# Tuning a minibinder against a cupin barrel protein

The target is a Cupin 2 conserved barrel domain-containing protein from Eubacteriales.

Target sequence: MQKVYAAKEKDIAVKYDANGFYMEELLPGTYRGGVCNYKCYLRAGSEISPRIYGEDMVVLMFGKGRGYIKTKDCLNKITEIAFYVPDFQRQPYVIHAFENMEFVYSVIKMNQWDKELYAECHTRLPFFTLISDAVIYDQDCKGPDTTSWWILSAGQLGRIMLGVVRGVGGGTVEKGHPRVAQWNYCVGNSDFLLTVEDAPAIEHKSGDWSYIPAGFDHSLVAEPGKEVFYIWFEHHIKEKDFCFTPDPEQDSVQVQ

Starting binder sequence: RRRRRRRLMRRLRRLMRRLERLIRFYKSMVENGSEGSDSGAMVAFAIQVVLQEMAQVIQQLKR

Predicted starting complex, target first:
């Protein structure tokens, strides 16, 4: 069983279409749990109108370049690493690049558990944040000089979780979780090694992508003076702990 | 008075279910030794946030 998969940015031959856009699937066929990830490139001065998915969640992870996302009611400037979740049921949006943009576009199938979790959390969509606007939280178990950002926690958007880690020298060492698939999108000036148990170490640079199947111990560690900077994206496999039983009294929408 | 109390009670029950979900997930991480992961630390923090919100609702119910 393969313990880690990687897609190196240097191996992507970008071929912009007539709209200045290029997209290819990352690591196709490696995960059957209903998540497809695409690396996207949008040329400076170009724009696209992404597909609207009525039943699937979409998450965009903007790793490089400046631009904006525009809906009828709102314009969100992308000035740094940023995250967007469109209102996947009804709202068109436009992505416009001021500079060459690179981002990951993830399409996530919703099952009944995802729908229940999303409904309970009352997550407002569309969701947008710059990394500098995101909540920073303490990770006592990380190496010194690391920063962690909360983007989406359990239940906010079904079974997915999304965060960011940055550190200079050192990094993270983690036990695998048997029910969690994890992808890593390397950003900034990343230059580190991904090690997954006894598999050969993988060099990771900015723009690279990796997938760690559920249950494998791993580390993401940079040499002194080098940077670890990655967006981590998780999908929880068969997580019955997130299911709940409807309460008839709580199904009422009326206030007396 | 009664409408406000019912609204607050519905909010409290939703918060309780969210907390239960987060605790089950965190417990699963602890049982597997992965609570120190990126997501484990985030879930622990989210539990703290939900507990704080519940305390605010309970305070409102006492009035």
């Amino acid at each position: 069983m393969q313990k880690v998969y990687a897609a190196k940015e240097k191996d992507i031959a970008v071929k912009y279409d007539a709209n200045g856009f290029y997209m290819e699937e990352l690591l196709p066929g490696t995960y059957r749990g209903g998540v497809c990830n695409y690396k996207c490139y949008l040329r400076a001065g170009s724009e696209i109108s992404p597909r609207i998915y009525g039943e699937d969640m979409v998450v965009l992870m903007f790793g490089k370049g400046r631009g904006y996302i525009k809906t009828k009611d709102c314009l969100n400037k992308i000035t740094e690493i940023a995250f967007y979740v469109p209102d996947f049921q009804r709202q068109p949006y436009v992505i416009h690049a001021f500079e060459n943009m690179e981002f990951v576009y993830s399409v996530i199938k919703m099952n009944q558990w995802d729908k229940e979790l999303y409904a309970e959390c009352h997550t407002r969509l569309p969701f947008f944040t710059l990394i500098s606007d995101a909540v920073i939280y303490d990770q006592d178990c990380k190496g010194p000089d690391t920063t962690s950002w909360w983007i989406l926690s359990a239940g906010q958007l079904g079974r997915i979780m999304l965060g960011v880690v940055r550190g200079v020298g050192g990094g993270t060492v983690e036990k695998g979780h048997p029910r969690v698939a994890q992808w890593n999108y390397c950003v900034g000036n990343s230059d580190f090694l991904l090690t997954v148990e006894d598999a050969p170490a993988i060099e990771h640079k900015s723009g690279d992508w990796s997938y760690i199947p559920a249950g494998f111990d791993h580390s993401l560690v940079a040499e002194p003076g080098k940077e670890v900077f990655y967006i981590w994206f998780e999908h929880h496999i068969k997580e019955k702990d997130f299911c709940f039983t409807p309460d008839p009294e709580q199904d009422s929408v009326q206030v007396q | 008075r009664r409408r406000r109390r019912r609204r607050l009670m519905r909010r409290l029950r939703r918060l309780m279910r969210r907390l239960e979900r987060l605790i089950r997930f965190y417990k699963s991480m602890v049982e597997n030794g992965s609570e120190g992961s990126d997501s484990g630390a985030m879930v622990a923090f989210a539990i703290q946030v939900v507990l704080q919100e519940m305390a605010q609702v309970i305070q409102q119910l006492k009035r």

Nobody has measured binding here, so every structure and outcome below is a computed prediction.

## The two helices and their connecting loop

Trial 1 changes the binder from R to E at position 17 and A to V at position 46. The arginine forms a salt bridge with target E120, and the alanine rests on target W150. With both mutations in place, the binder is predicted to roughly match the parent sequence, which stays. The bridge disappears and valine still meets W150, suggesting that this bridge matters little.

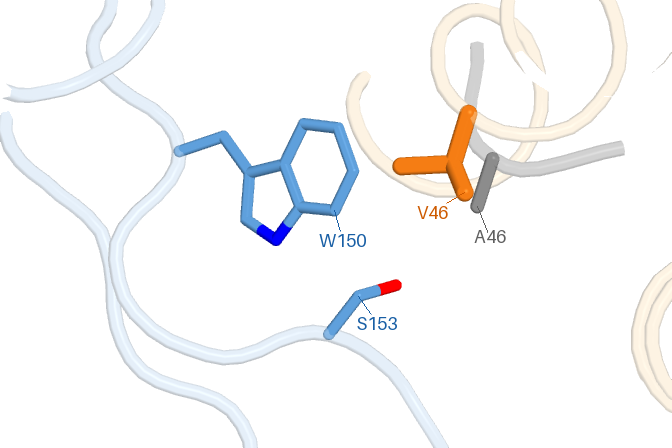
A to V at position 46 with target W150 and S153, the old side chain gray, the new one orange and target residues blue. Only one of the repeated predictions is pictured each time, with dashes for its possible hydrogen bonds; the discussion ignores those that don't recur across predictions.

Trial 2 makes S to V at position 34, beside target K175 and H177, and D to N at position 38, where aspartate pairs with target K142 but sits near acidic E174. Given these mutations, the model expects improved binding, and both carry forward. Valine keeps the same neighbors, while asparagine hydrogen bonds to target Q139, K142, E174 and Y230. A neutral amide plausibly relieves charge repulsion, though valine may contribute too.

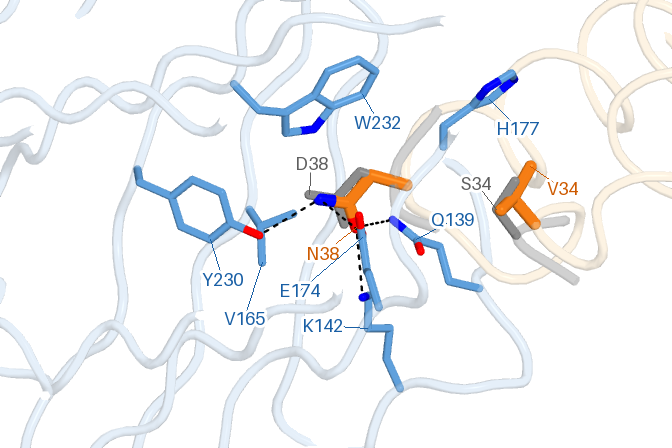
D to N at position 38 and S to V at position 34, with target K142, E174 and H177.

Trial 3 tries L to P at position 22, which grazes target A154, and F to L at position 45, which covers target V135, Y137 and W150. Predicted affinity falls far below that of the parent sequence, so neither is kept. The binder can no longer be placed reliably. Proline may break the first helix, and leucine may leave the aromatic patch underfilled.

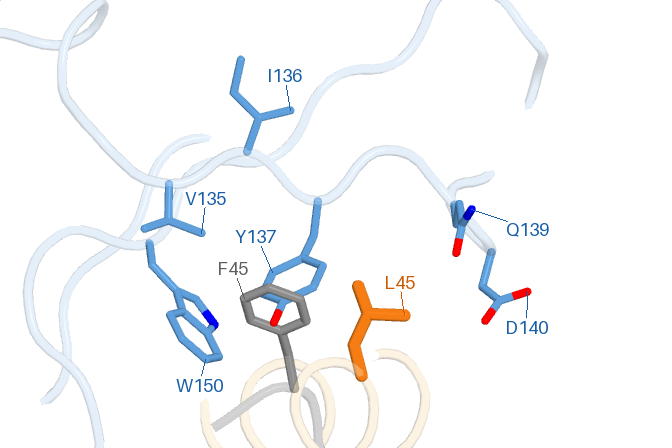
F to L at position 45, with target V135, Y137 and W150.

Trial 4 makes V to T at position 34, against target K175 and H177, and N to D at position 38, amid the hydrogen bonds around target E174. With these in place, the binder is predicted to underperform the parent sequence, and both are dropped. Threonine keeps valine's contacts, but the aspartate side chain bonds only to target Y230. Renewed repulsion from E174 is a likely cause.

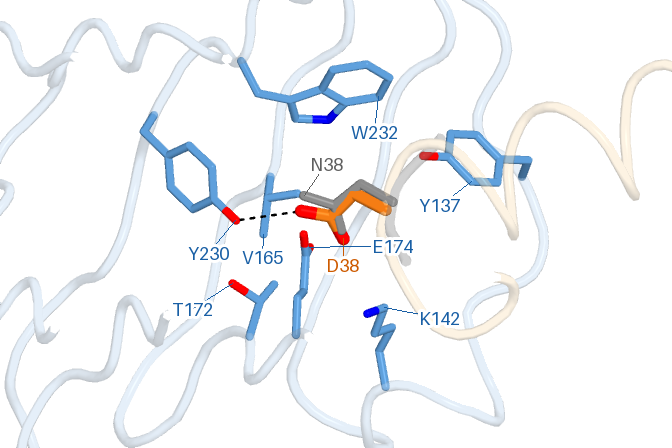
N to D at position 38, with target K142, E174 and Y230.

Trial 5 makes F to Y at position 25, nestled among target A154, M161, H236, D241 and F242, and A to H at position 46, on target W150. Given this pair, the model expects better binding, and both join the parent sequence. Tyrosine hydrogen bonds to target H236 and histidine to target S153, while both retain aromatic neighbors. Rings that also offer a polar group may suit these mixed surfaces, though neither mutation is tested alone.

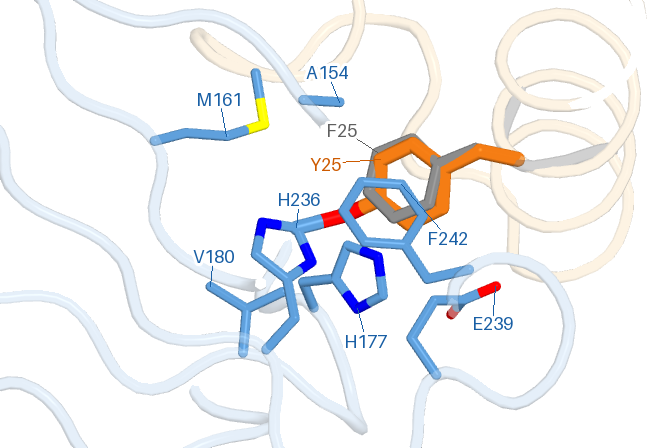
F to Y at position 25, with target H236 and F242.

Trial 6 tries S to L at position 39 and H to R at position 46. The serine bonds to target E234 beside M161 and W232, and the histidine lies on target W150 and S153. Computed affinity drops sharply, and the parent sequence stays. No dependable bound structure emerges, so one can only guess that leucine crowds a small polar site or arginine replaces the ring poorly.

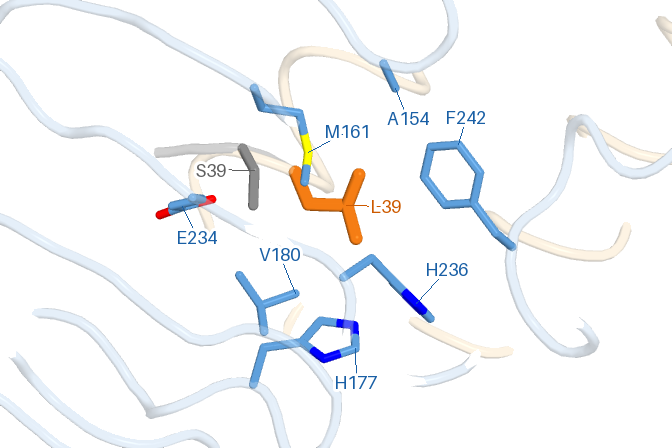
S to L at position 39, with target M161 and E234.

## Around target Q139, E174 and D241

Trial 7 makes S to R at position 28, which bonds to target R179, and A to Q at position 41, which touches target Q139. With both in place, the binder is predicted to perform about like the parent sequence, which is retained. Arginine now reaches target D241 and the K240 backbone, and glutamine the target's D140 backbone. These polar contacts may barely repay the cost of ordering long side chains.

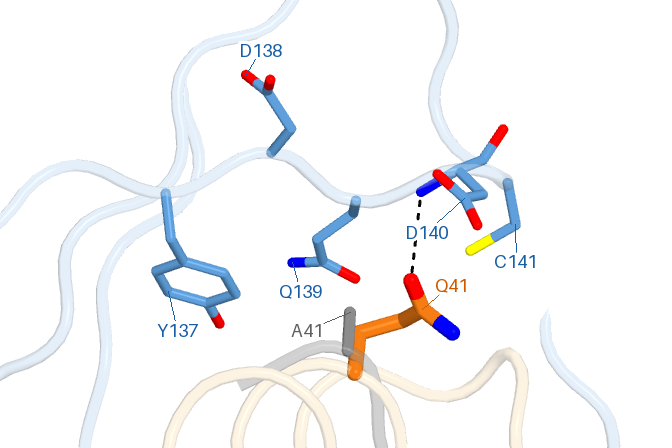
A to Q at position 41, with target Q139 and D140.

Trial 8 pairs R to Y at position 14, against target H122, with Y to H at position 25, against target H236 and F242. Given these mutations, expected binding is essentially unaltered, and neither is adopted. Binder Y14 adds contact with target C121 to no evident benefit. Binder H25 preserves tyrosine's packing and hydrogen bond, which may explain the tolerance.

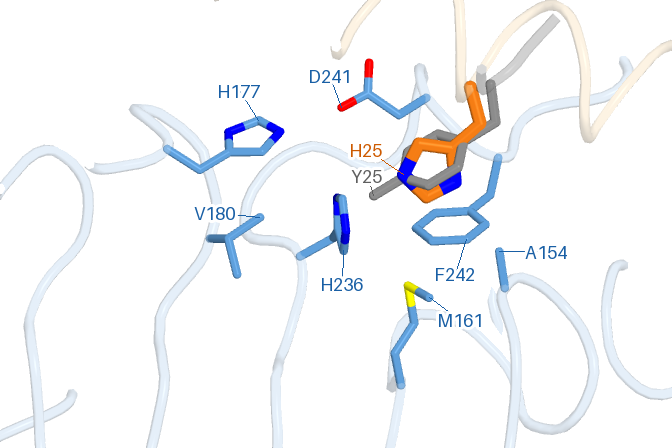
Y to H at position 25, with target H236 and F242.

Trial 9 makes R to K at position 24, which bonds to the target's D241 backbone, and S to R at position 37, which only brushes target Q139 and E174. Predicted affinity rises relative to the parent sequence, and both carry forward. Lysine largely releases D241, and binder Y25 loses its bond to target H236. Binder R37, however, forms salt bridges with target E174 and E234, bonds to Q182 and the K175 backbone, and leans on H177. A positive charge reaching this acidic site is the likelier source of the gain.

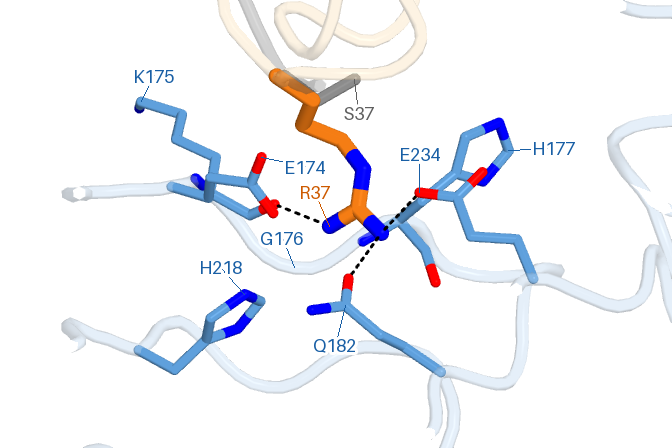
S to R at position 37, with target E174, Q182 and E234.

## The second helix and the loop leading into it

Trial 10 tries A to R at position 41, beside target Y137 and Q139, and H to Y at position 46, beside target W150, S153 and Q156. With these in place, the binder is predicted to come out about level, so the parent sequence stands. Arginine approaches the like charge of target K142, and tyrosine keeps histidine's packing without the S153 hydrogen bond. The ring may matter more than that bond.

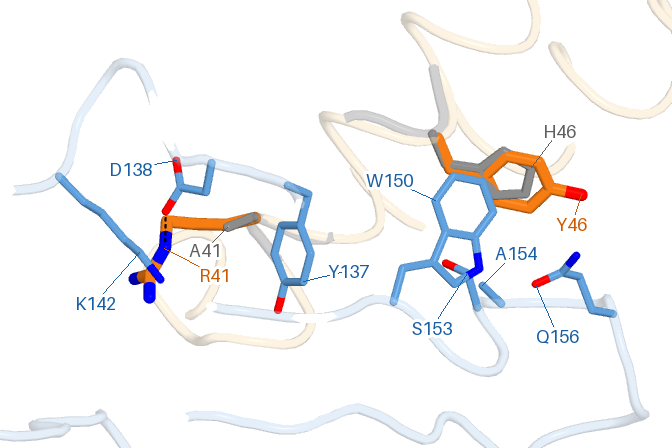
H to Y at position 46 and A to R at position 41, with target K142, W150 and S153.

Trial 11 makes R to D at position 37, the partner of target E174 and E234, and V to S at position 43, against target M161. Given both, the model expects diminished binding, and they are discarded. Aspartate loses the salt bridges and puts negative charge beside E174, while serine hardly reaches M161. Either the charge reversal or the lost nonpolar contact could be responsible.

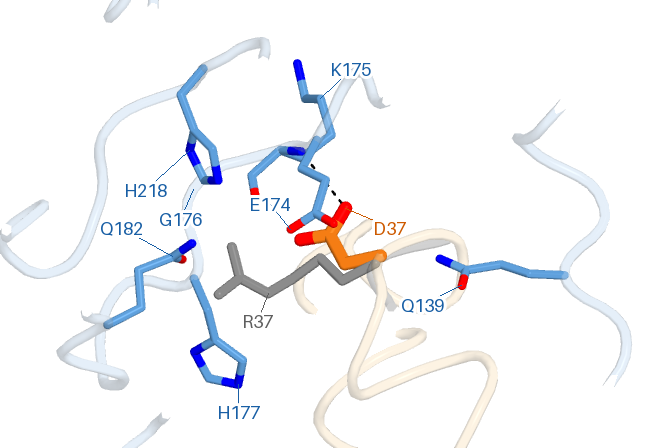
R to D at position 37, with target E174 and K175.

Trial 12 combines F to W at position 45, over target V135, Y137 and W150, with H to M at position 46, on target W150, S153 and Q156. Modelled affinity decreases greatly, leaving the parent sequence in place. Tryptophan keeps the same partners, whereas methionine retains only W150. Losing the ring at position 46 may be costly, or tryptophan may fit badly in a way the contacts do not reveal.

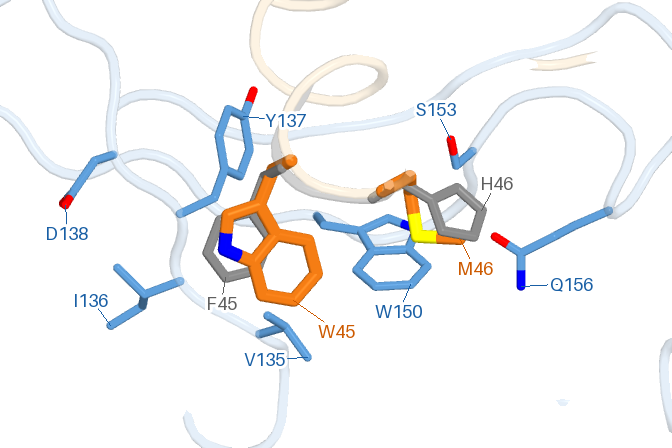
F to W at position 45 and H to M at position 46, with target Y137, W150 and S153.

Trial 13 makes A to Q at position 41, beside target Y137 and Q139, and M to L at position 42, among target Y137, W150, S153, M161 and W232. With this pair in place, the binder is predicted to roughly equal the parent sequence, and neither is kept. Glutamine again finds the target's D140 backbone, and binder N38 loses its bond to target K142. Leucine preserves methionine's contacts, so a similarly sized hydrophobic residue seems sufficient.

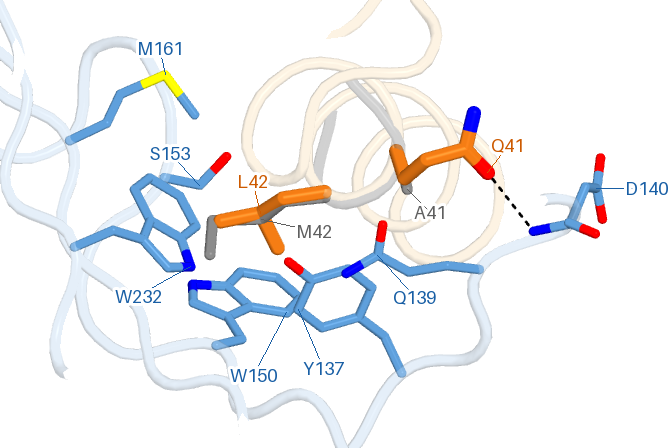
M to L at position 42 and A to Q at position 41, with target D140, W150 and W232.

## The first helix and the polar site around target E174

Trial 14 makes Y to H at position 25, against target A154, H236 and F242, and G to D at position 33, which skims target K175. Given these mutations, the model expects weaker binding, and the parent sequence stays. The contacts are unchanged and offer no explanation. Since histidine is tolerated in trial 8, albeit in an earlier design, the loop may need glycine's flexibility.

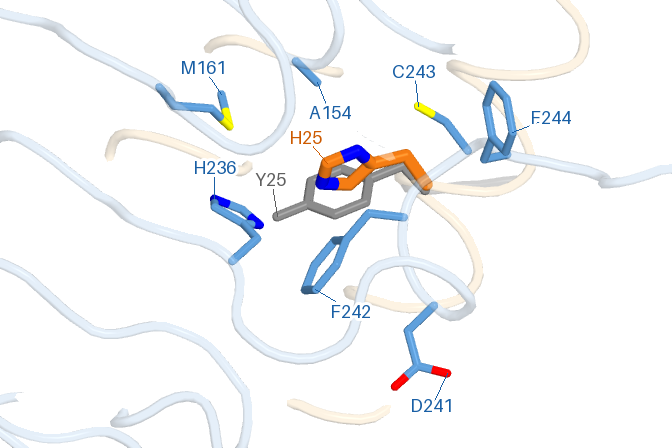
Y to H at position 25, with target A154, H236 and F242.

Trial 15 tries V to L at position 34, on target K175 and H177, and N to L at position 38, bonded to target Q139, K142, E174 and Y230. Predicted affinity decreases relative to the parent sequence, so both are dropped. Binder L34 adds target G176, while binder L38 gains packing but gives up the side-chain hydrogen bonds. Nonpolar bulk seems a poor substitute among these polar groups.

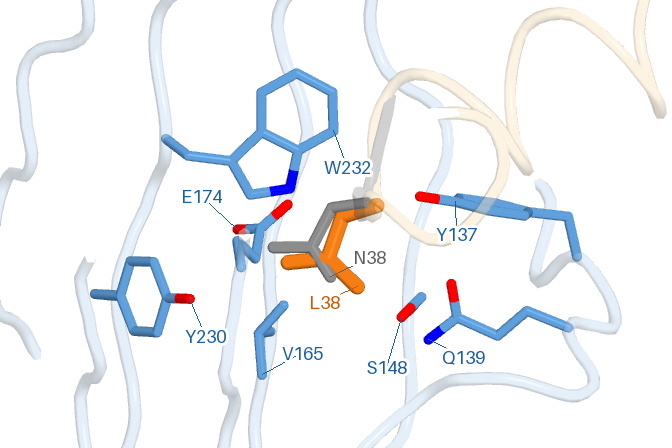
N to L at position 38, with target V165, E174 and Y230.

Trial 16 makes R to E at position 14, on target H122, and K to N at position 24, in faint contact with target D241. With both in place, the binder is predicted to be on a par with the parent sequence, which remains. Glutamate scarcely meets H122 and asparagine has no lasting partner, suggesting that both positions are peripheral.

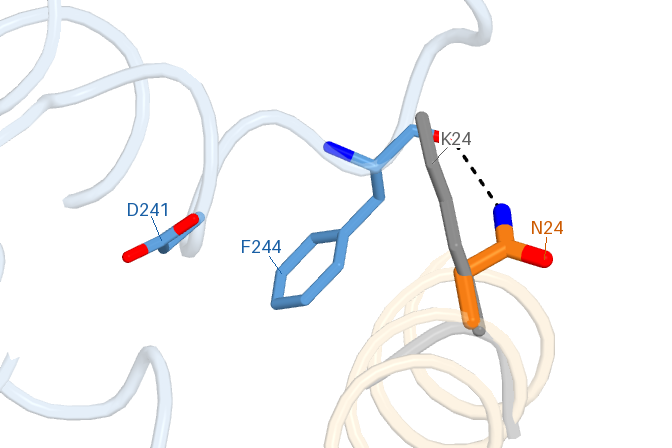
K to N at position 24, with target D241 and F244.

Trial 17 pairs R to Y at position 37, bridging target E174 and E234, with F to Y at position 45, on target V135, Y137 and W150. Given this pair, expected binding is greatly diminished, and neither carries forward. Binder Y37 lies against target C141, E174 and K175 without salt bridges, and binder N38 loses its backbone bond to E174. Binder Y45 keeps the old contacts. Lost charge pairing is a likely cause, though the added hydroxyl at position 45 may also hurt.

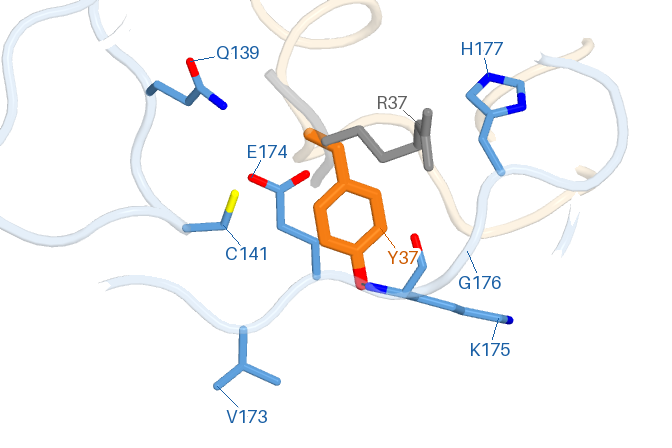
R to Y at position 37, with target C141, E174 and K175.

Trial 18 makes R to P at position 37 and N to T at position 38, both of which engage target E174 and its polar neighbors. Computed affinity falls far below that of the parent sequence, which is kept. Proline hardly contacts E174, and threonine no longer bonds to target K142 or Y230. Dismantling this network probably explains the drop, and proline may also distort the loop.

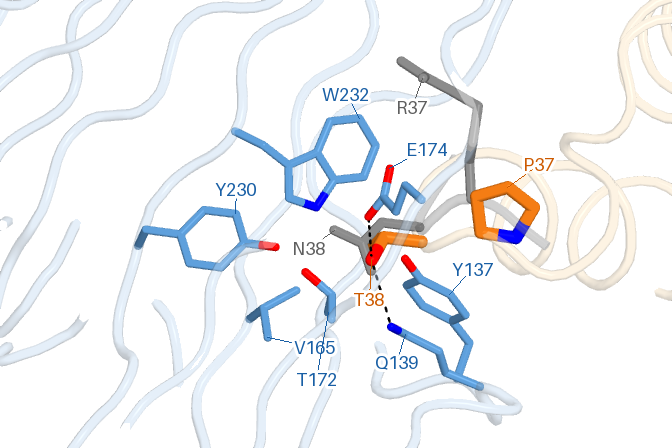
N to T at position 38 and R to P at position 37, with target Q139, E174 and Y230.

## The whole interface

The best design carries the mutations from trials 2, 5 and 9. It has a confidently modelled interface and is predicted to bind far better than the start.

Final binder sequence: RRRRRRRLMRRLRRLMRRLERLIKYYKSMVENGVEGRNSGAMVAFHIQVVLQEMAQVIQQLKR

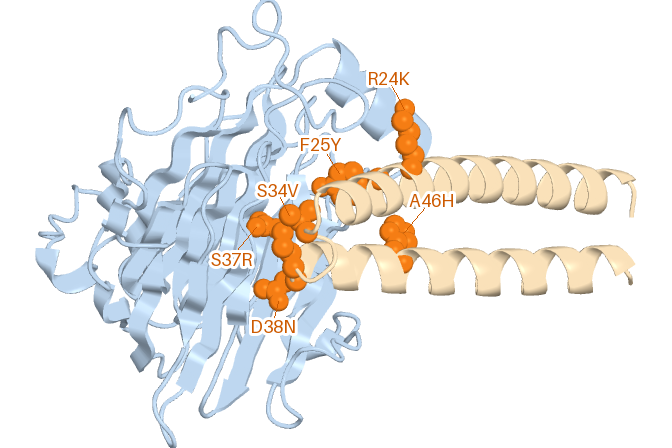
The final complex, with the target pale blue, the binder pale orange and side chains that differ from the start as orange spheres.

The predictions favor a polar anchor next to a hydrophobic helix face. On the binder, that means arginine at position 37 for target E174 and E234, a neutral amide at 38, and probably a small polar residue at 39. The helix face appears to suit methionine or leucine at 42, valine at 43, phenylalanine at 45, and histidine or tyrosine at 46 against target W150. A ring at binder position 25 and valine at 34 complete the favored surface, while 14, 17, 24, 28 and 41 tolerate the changes tried.

Because mutations come in pairs, individual blame remains an inference. Still, the predictions argue against acidic residues near target E174, loss of the binder's polar contacts at 37 to 39, proline in the first helix or at 37, and replacement of binder G33 or F45.